# Mutating a minibinder against a bacterial nitroreductase

The binder covered a largely nonpolar surface of a bacterial nitroreductase. This surface ran from a helix with a hydrophobic face bordered by arginines, across a loop, to a strand with a tyrosine-bearing loop nearby.

Target sequence: MAGTYKTTPLRRRIDRIMAALGRRGLAPAGISALTVVGRRSGLPHTVPVTPITVDGRRYIVAPYGPVGWVKNIRAAGEATLERGRRAERIRVEELPPEAAAPVLREYVRLVPIVRPHVAAAPDADLSAFAAVAPRHPVFAITPVP

Starting binder sequence: DEELEKLIEEATDELEEIMKEELDDDSAEDIALFFKSWAKALIEISKDEEEFKENLKALKLYFIFEFLR

Predicted starting complex, target first:
Amino acid sequence: MAGTYKTTPLRRRIDRIMAALGRRGLAPAGISALTVVGRRSGLPHTVPVTPITVDGRRYIVAPYGPVGWVKNIRAAGEATLERGRRAERIRVEELPPEAAAPVLREYVRLVPIVRPHVAAAPDADLSAFAAVAPRHPVFAITPVP
Amino acid sequence: DEELEKLIEEATDELEEIMKEELDDDSAEDIALFFKSWAKALIEISKDEEEFKENLKALKLYFIFEFLR
Repeated sequence: MAGTYKTTPLRRRIDRIMAALGRRGLAPAGISALTVVGRRSGLPHTVPVTPITVDGRRYIVAPYGPVGWVKNIRAAGEATLERGRRAERIRVEELPPEAAAPVLREYVRLVPIVRPHVAAAPDADLSAFAAVAPRHPVFAITPVP
Repeated sequence: DEELEKLIEEATDELEEIMKEELDDDSAEDIALFFKSWAKALIEISKDEEEFKENLKALKLYFIFEFLR
């Protein structure tokens, strides 16, 4: 059975970890795998992301800046988003800083582990997040039929 | 705790090396950064060093399976 990554003991341990993180407010909405075609290689590159929902719309954020996957997704405009056994093709639109600010603030609030990498406190005003948004690309994502 | 942080660095380096070999340098670097952030959070939920080591090992395997399937 190709593609199965978990044995029952490993899956149970991971479920306990996620639940414990969630109880302490440390878990994001869930880790997803983002696969993007490499802009030079043409080969798939897979990285973890934590998609969030703000006002009914979904987003992915690059907390570490415009690293490899960001450059690839800017070139490709699309990716595959997977969680568990579900896979979804998505299209992306990068937000300008003013539009990105409220999303980035919500991201920092929901995903505590990224807070050391963003120079705006979770309770800071939107202007602080607009100022740092250029360092943390934010993409709106939509499904591709 | 310096000992737990050392364990995190060792696990992160090992994961990055595996990902460089199986994928590429850029992907490996991104995955390692994300893993390290999650691994530090394990300090908050682990009762003691033994449970932390078990959780860290499980997290590393989870990343391997998630990204090399």

The 69-residue binder had three helices, and the second and third supplied most of the interface. They lay against Leu10, Ile14, Ile17, Met18 and Leu21 of the target helix, Ile31 of the following loop, the strand from His45 to Val49, and Tyr64. All structures here came from modelling, and the effects on binding were predicted by assessing those structures, not measured. Each step mutated the template, meaning the best design so far.

1. Binder mutations Glu51 to Asp, Asn55 to Thr and Leu59 to Glu together gave a predicted loss. Asn55 had hydrogen-bonded to target Arg13 and rested against Ile17, Leu59 had grazed target Ile14, and Glu51 had lacked a regular partner. The variant could not be placed reliably. Losing the amide or bringing a charge near the hydrophobic helix may have hurt, but the mutations were not tested separately.

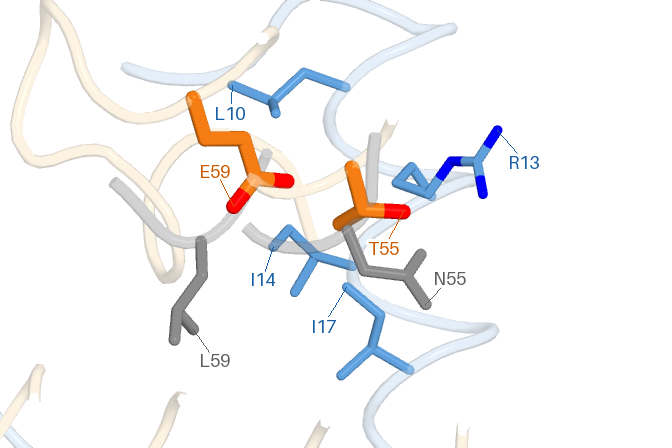
Leu59 to Glu and Asn55 to Thr are laid onto the template's pose, with old side chains gray, new ones orange and target Leu10, Arg13, Ile14 and Ile17 blue. Dashes in these pictures mark polar contacts in a single prediction; the discussion ignores those that don't recur across predictions.

2. Phe65 to Leu left predicted binding about the same and was not kept. The ring had lain against target Leu10, which the smaller leucine only brushed, suggesting that this contact contributed little.

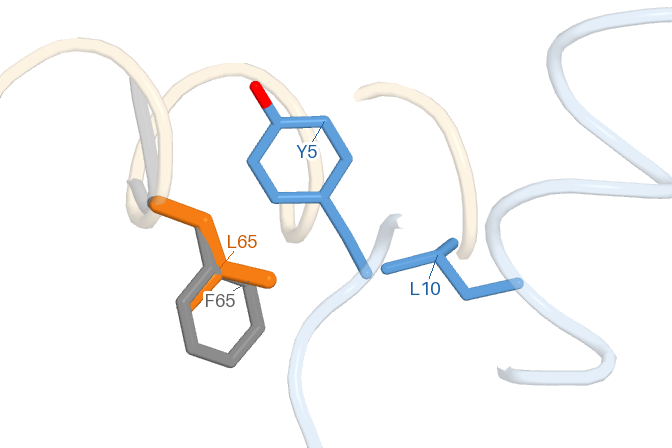
Phe65 to Leu is shown with target Tyr5 and Leu10.

3. Glu66 to Ile was computed to be favorable and entered the template. The glutamate had made no lasting contact, whereas isoleucine lightly touched target Ile31 and Ala33. A hydrocarbon side chain probably suited this nonpolar patch better than a carboxylate, which is costly to withdraw from water.

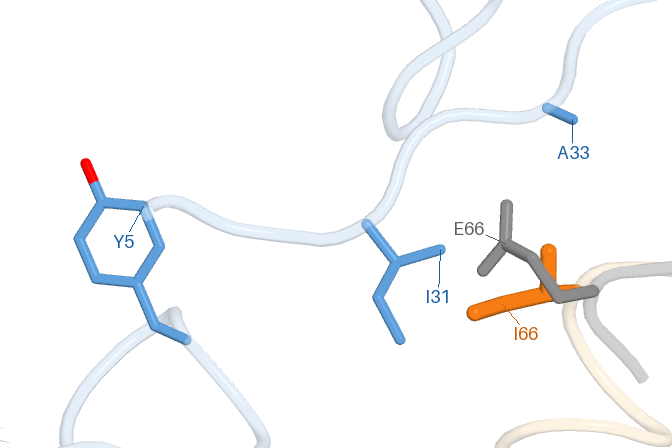
Glu66 to Ile is shown with target Tyr5, Ile31 and Ala33.

4. Asp30 to Glu was computed to be neutral, so aspartate stayed. Both acids lay against target Val47 and Val67, and the longer glutamate also reached Trp69, to no evident benefit.

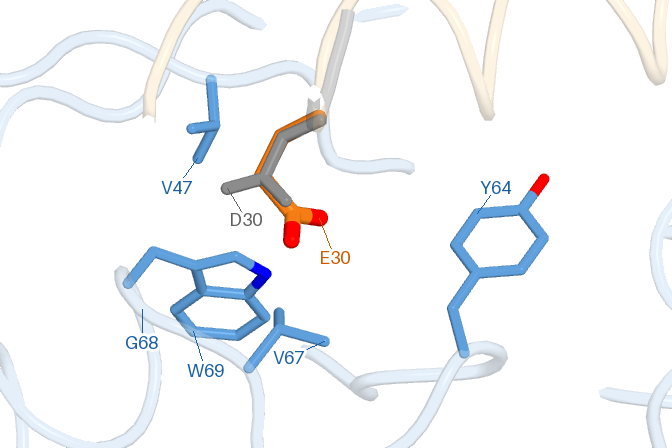
Asp30 to Glu is shown with target Val47, Val67 and Trp69.

5. Phe34 to Ile was predicted to impair binding and was dropped. From the binder's second helix, the phenylalanine had spanned target Ile31 and Pro48, bridging loop and strand. The variant had no dependable pose, but a shorter, branched side chain plausibly could not replace the ring's reach and flat face.

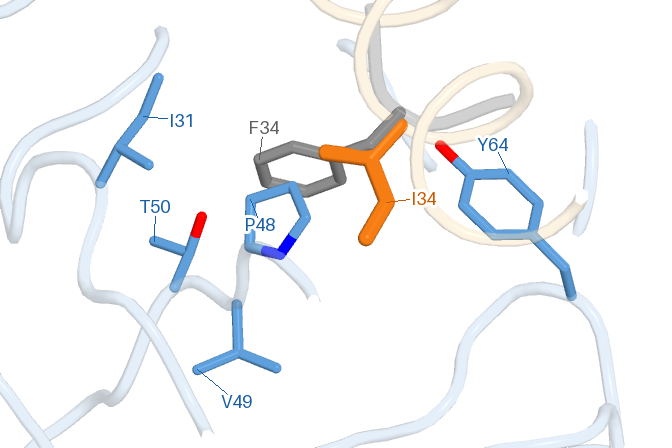
Phe34 to Ile is shown with target Ile31, Pro48, Val49 and Tyr64.

6. Binder Ile31 to Met, Leu33 to Tyr and Ala58 to Gly produced a large predicted loss and were discarded. The original residues had met target Pro48, Tyr64 and Arg13, respectively, and the variant's placement was uncertain. Two packing side chains changed shape while glycine, which tends to destabilize helices, entered the third helix. This step alone could not apportion the loss.

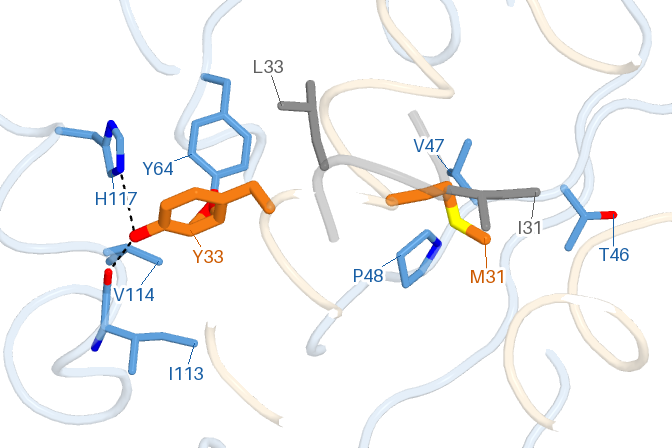
Binder Leu33 to Tyr and Ile31 to Met are shown with target Val47, Pro48, Tyr64 and His117.

7. Leu61 to Phe made no appreciable difference to predicted binding, and leucine remained. Either side chain rested on target Leu10, so the extra aromatic bulk appeared unnecessary.

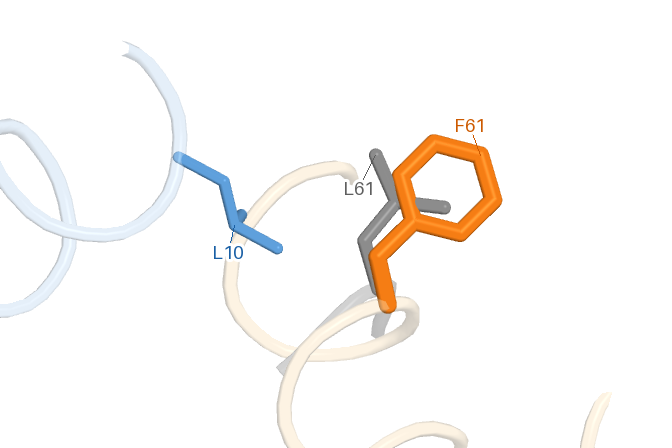
Leu61 to Phe is shown with target Leu10.

8. Binder Ile31 to Leu was computed to be unfavorable and was not adopted. Isoleucine had sat against target Pro48, while the leucine variant could not be positioned with confidence. Because the two are isomers of similar hydrophobicity, the position of the branch probably mattered, either against the proline or within the binder.

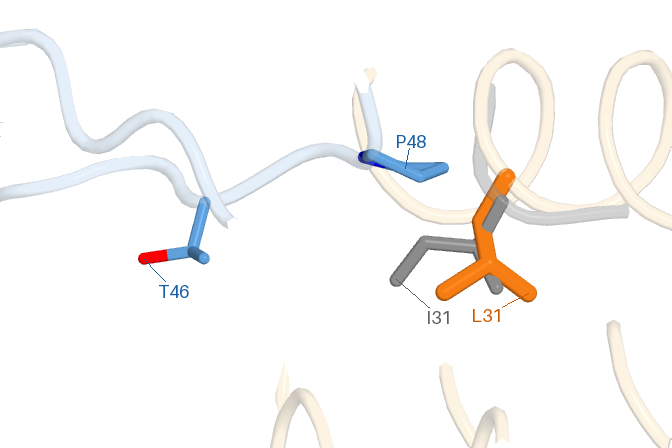
Binder Ile31 to Leu is shown with target Thr46 and Pro48.

9. Leu33 to Met brought neither a predicted gain nor a loss, and the template stood. Methionine preserved the contact with target Tyr64, suggesting that either nonpolar, nonaromatic chain could serve against that ring.

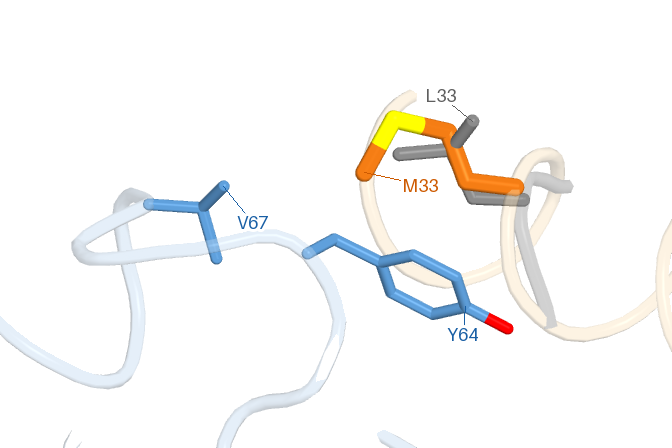
Leu33 to Met is shown with target Tyr64 and Val67.

10. Ser37 to Asp was predicted to improve binding and was carried forward. Serine had hydrogen-bonded to target Tyr64 and touched Ile113. Aspartate hydrogen-bonded to both Tyr64 and His117 and lay against them, so the gain may reflect a carboxylate's ability to accept bonds from two donors. Elsewhere, binder Phe34 reached target Val49, binder Tyr62 reached Met18, and binder Trp38 exchanged Pro28 for Ala27.

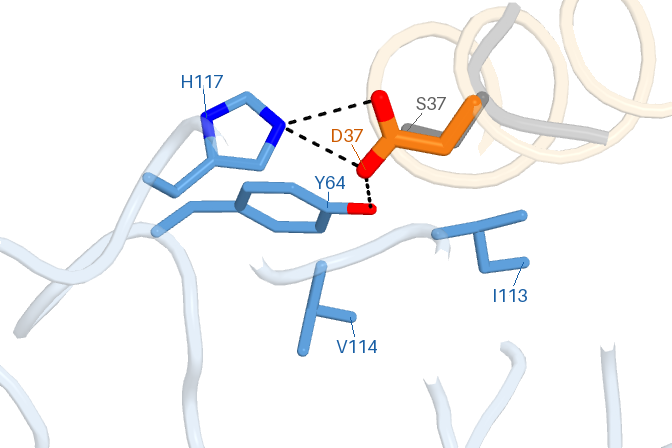
Ser37 to Asp is shown with target Tyr64, Ile113 and His117.

11. Trp38 to Tyr gave a predicted gain and joined the template. Tyrosine kept the contacts with target Met18, Leu21, Ala27, Ile31 and Ile113 and added a hydrogen bond to the backbone of Pro28. It seemed to fill the hydrophobic hollow while satisfying a polar group at its edge. Binder Asp26 also gained a salt bridge to target Arg40, and binder Tyr62 met target Ile31.

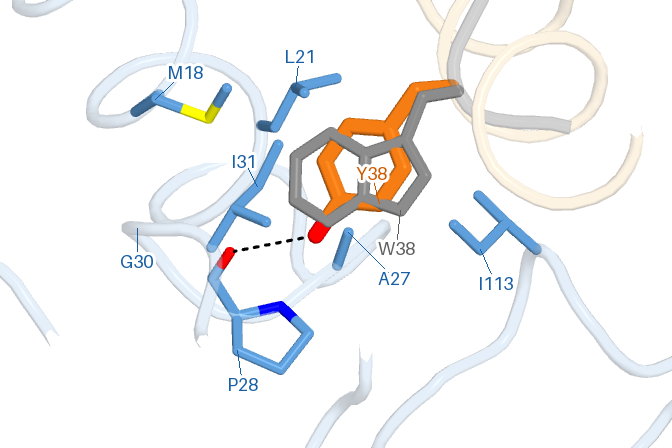
Trp38 to Tyr is shown with target Met18, Leu21, Ala27, Pro28, Ile31 and Ile113.

12. Lys60 to Met was computed to be strongly unfavorable, so lysine was retained. Neither residue made consistent contact with the target from this position in the third helix, and the contacts did not explain the result.

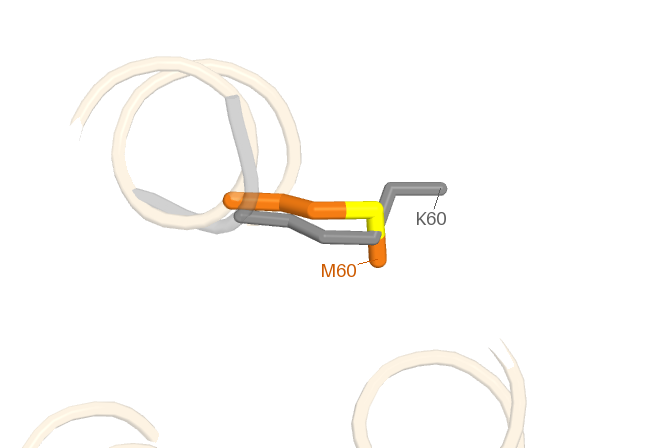
Lys60 to Met is shown with no target residue near enough to draw.

13. Glu22 to Tyr left predicted binding essentially unchanged and was not kept. This first-helix position engaged the target in neither form. Binder Asp26 lost salt bridges to target Arg39 and Arg40, and binder Ser27 lost its hydrogen bond to target His45, which suggested that these polar links were dispensable.

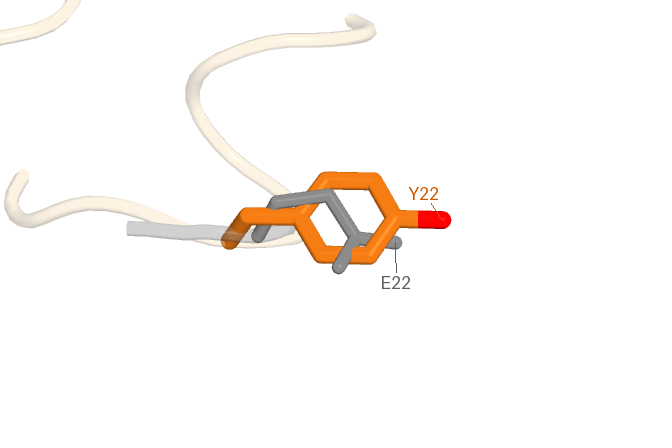
Glu22 to Tyr is shown with no target residue in drawing range.

14. Asp1 to Ser, Lys6 to Arg and Asp30 to Asn were together predicted to improve binding, and all entered the template. Positions 1 and 6 had no persistent target contact before or after. Asp30 had touched target Val47, Val67 and Trp69 and hydrogen-bonded to the Trp69 backbone, whereas asparagine kept only Val47. Binder Asp26 traded its salt bridges and its packing against target Gly68 for a hydrogen bond to that glycine's backbone, and the backbone of binder Phe34 bonded to target Tyr64. Removing a charge beside the valines may have helped, although no variant isolated that mutation.

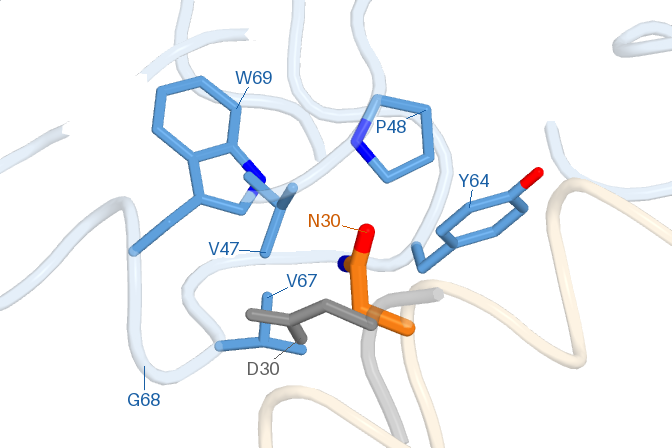
Asp30 to Asn is shown with target Val47, Tyr64, Val67, Gly68 and Trp69.

15. Asn30 to Ser was neutral in the prediction, and asparagine stayed. Serine likewise touched target Val47. The two hydrogen bonds gained in step 14 disappeared, while binder Asp26 and Asp37 settled against target Gly68 and Tyr64, respectively. Either small, uncharged polar residue seemed acceptable.

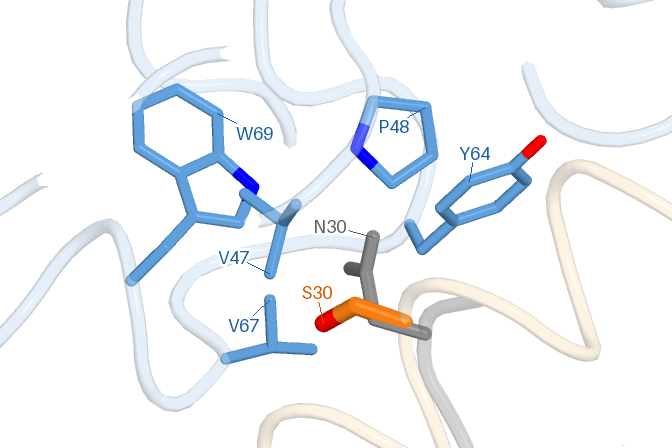
Asn30 to Ser is shown with target Val47, Pro48 and Tyr64.

16. Leu33 to Tyr, now made alone, caused a large predicted loss and was rejected. Tyrosine still lay against target Tyr64, but the backbones of binder residues 33 and 34 no longer hydrogen-bonded to it. Binder Phe34 also lost target Val49, and binder Asp26 lost its bond to Gly68. New contacts with target Thr46 and Pro28 did not compensate. The bulky ring probably disturbed the seating of the second helix, and it may also have contributed to the loss in step 6.

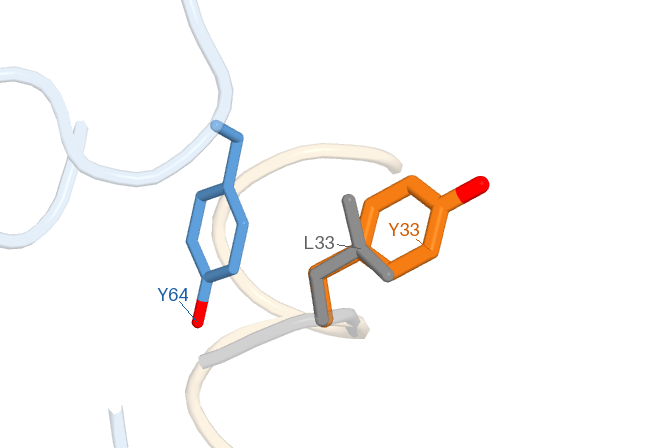
Leu33 to Tyr is shown with target Tyr64.

17. Asn30 to Met was predicted to impair binding and was set aside. Methionine extended beyond target Val47 to Val67 and Trp69, while binder Asp26 lost its hydrogen bond to the target Gly68 backbone. As with glutamate in step 4, a longer reach earned nothing, and here it may have disrupted neighboring polar contacts.

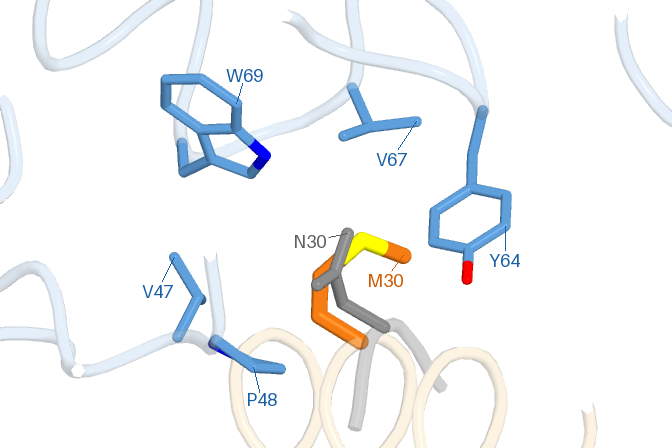
Asn30 to Met is shown with target Val47, Val67 and Trp69.

18. Asp24 to Asn had little computed effect and was not adopted. From a binder loop, aspartate had hydrogen-bonded to target His45 and rested against it, whereas asparagine only skimmed it. That interaction apparently counted for little.

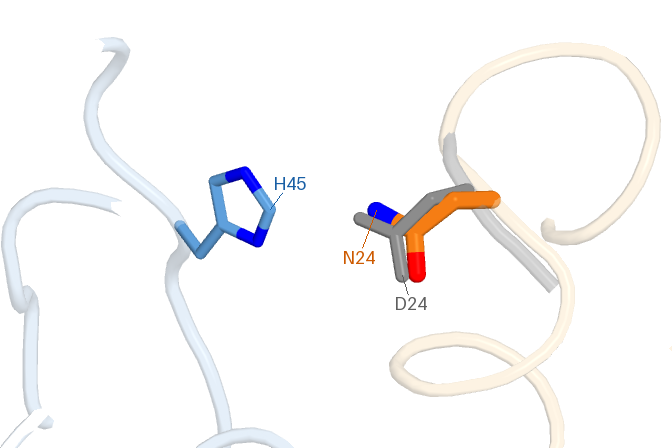
Asp24 to Asn is shown with target His45.

The best design was the template established in step 14. It carried Asp1 to Ser, Lys6 to Arg, Asp30 to Asn, Ser37 to Asp, Trp38 to Tyr and Glu66 to Ile. Its interface was modelled with confidence, and its predicted gain over the start was large.

Final binder sequence: SEELERLIEEATDELEEIMKEELDDDSAENIALFFKDYAKALIEISKDEEEFKENLKALKLYFIFIFLR

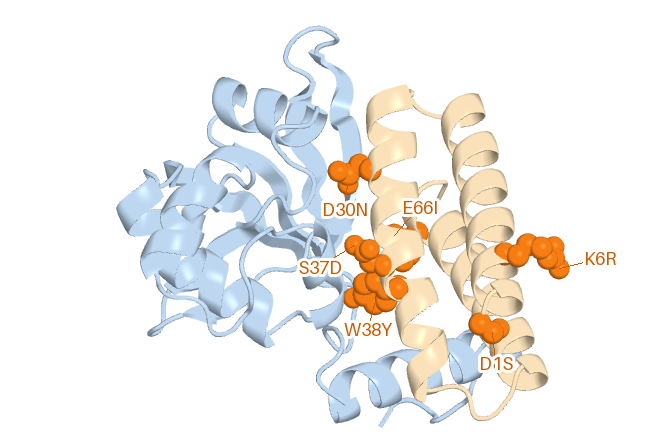
The final complex is shown with the target pale blue, the binder pale orange and the side chains that differ from the start as orange spheres.

The predictions favored a hydrophobic interface with a few well-placed polar groups. On the binder's second helix, they preferred isoleucine at 31 against target Pro48, phenylalanine at 34 between loop and strand, and leucine or methionine at 33 against target Tyr64. They also favored aspartate at 37, bonded to target Tyr64 and His117, and tyrosine at 38 in the hydrophobic hollow, although its bond to target Pro28 was absent from the final model. Small, uncharged asparagine or serine suited position 30. On the third helix, isoleucine was preferred to glutamate at 66, beside target Ile31, while 61 and 65 accepted either leucine or phenylalanine. Binder Leu42, Ile45, Tyr62, Phe63 and Phe67 extended the nonpolar face but were never varied.

The predictions disfavored leucine at binder position 31, tyrosine at 33, isoleucine at 34 and methionine at 30, as well as methionine in place of Lys60, despite that residue's lack of a target partner. On this surface, they appeared to reward the fit of each side chain more than added bulk or additional contacts.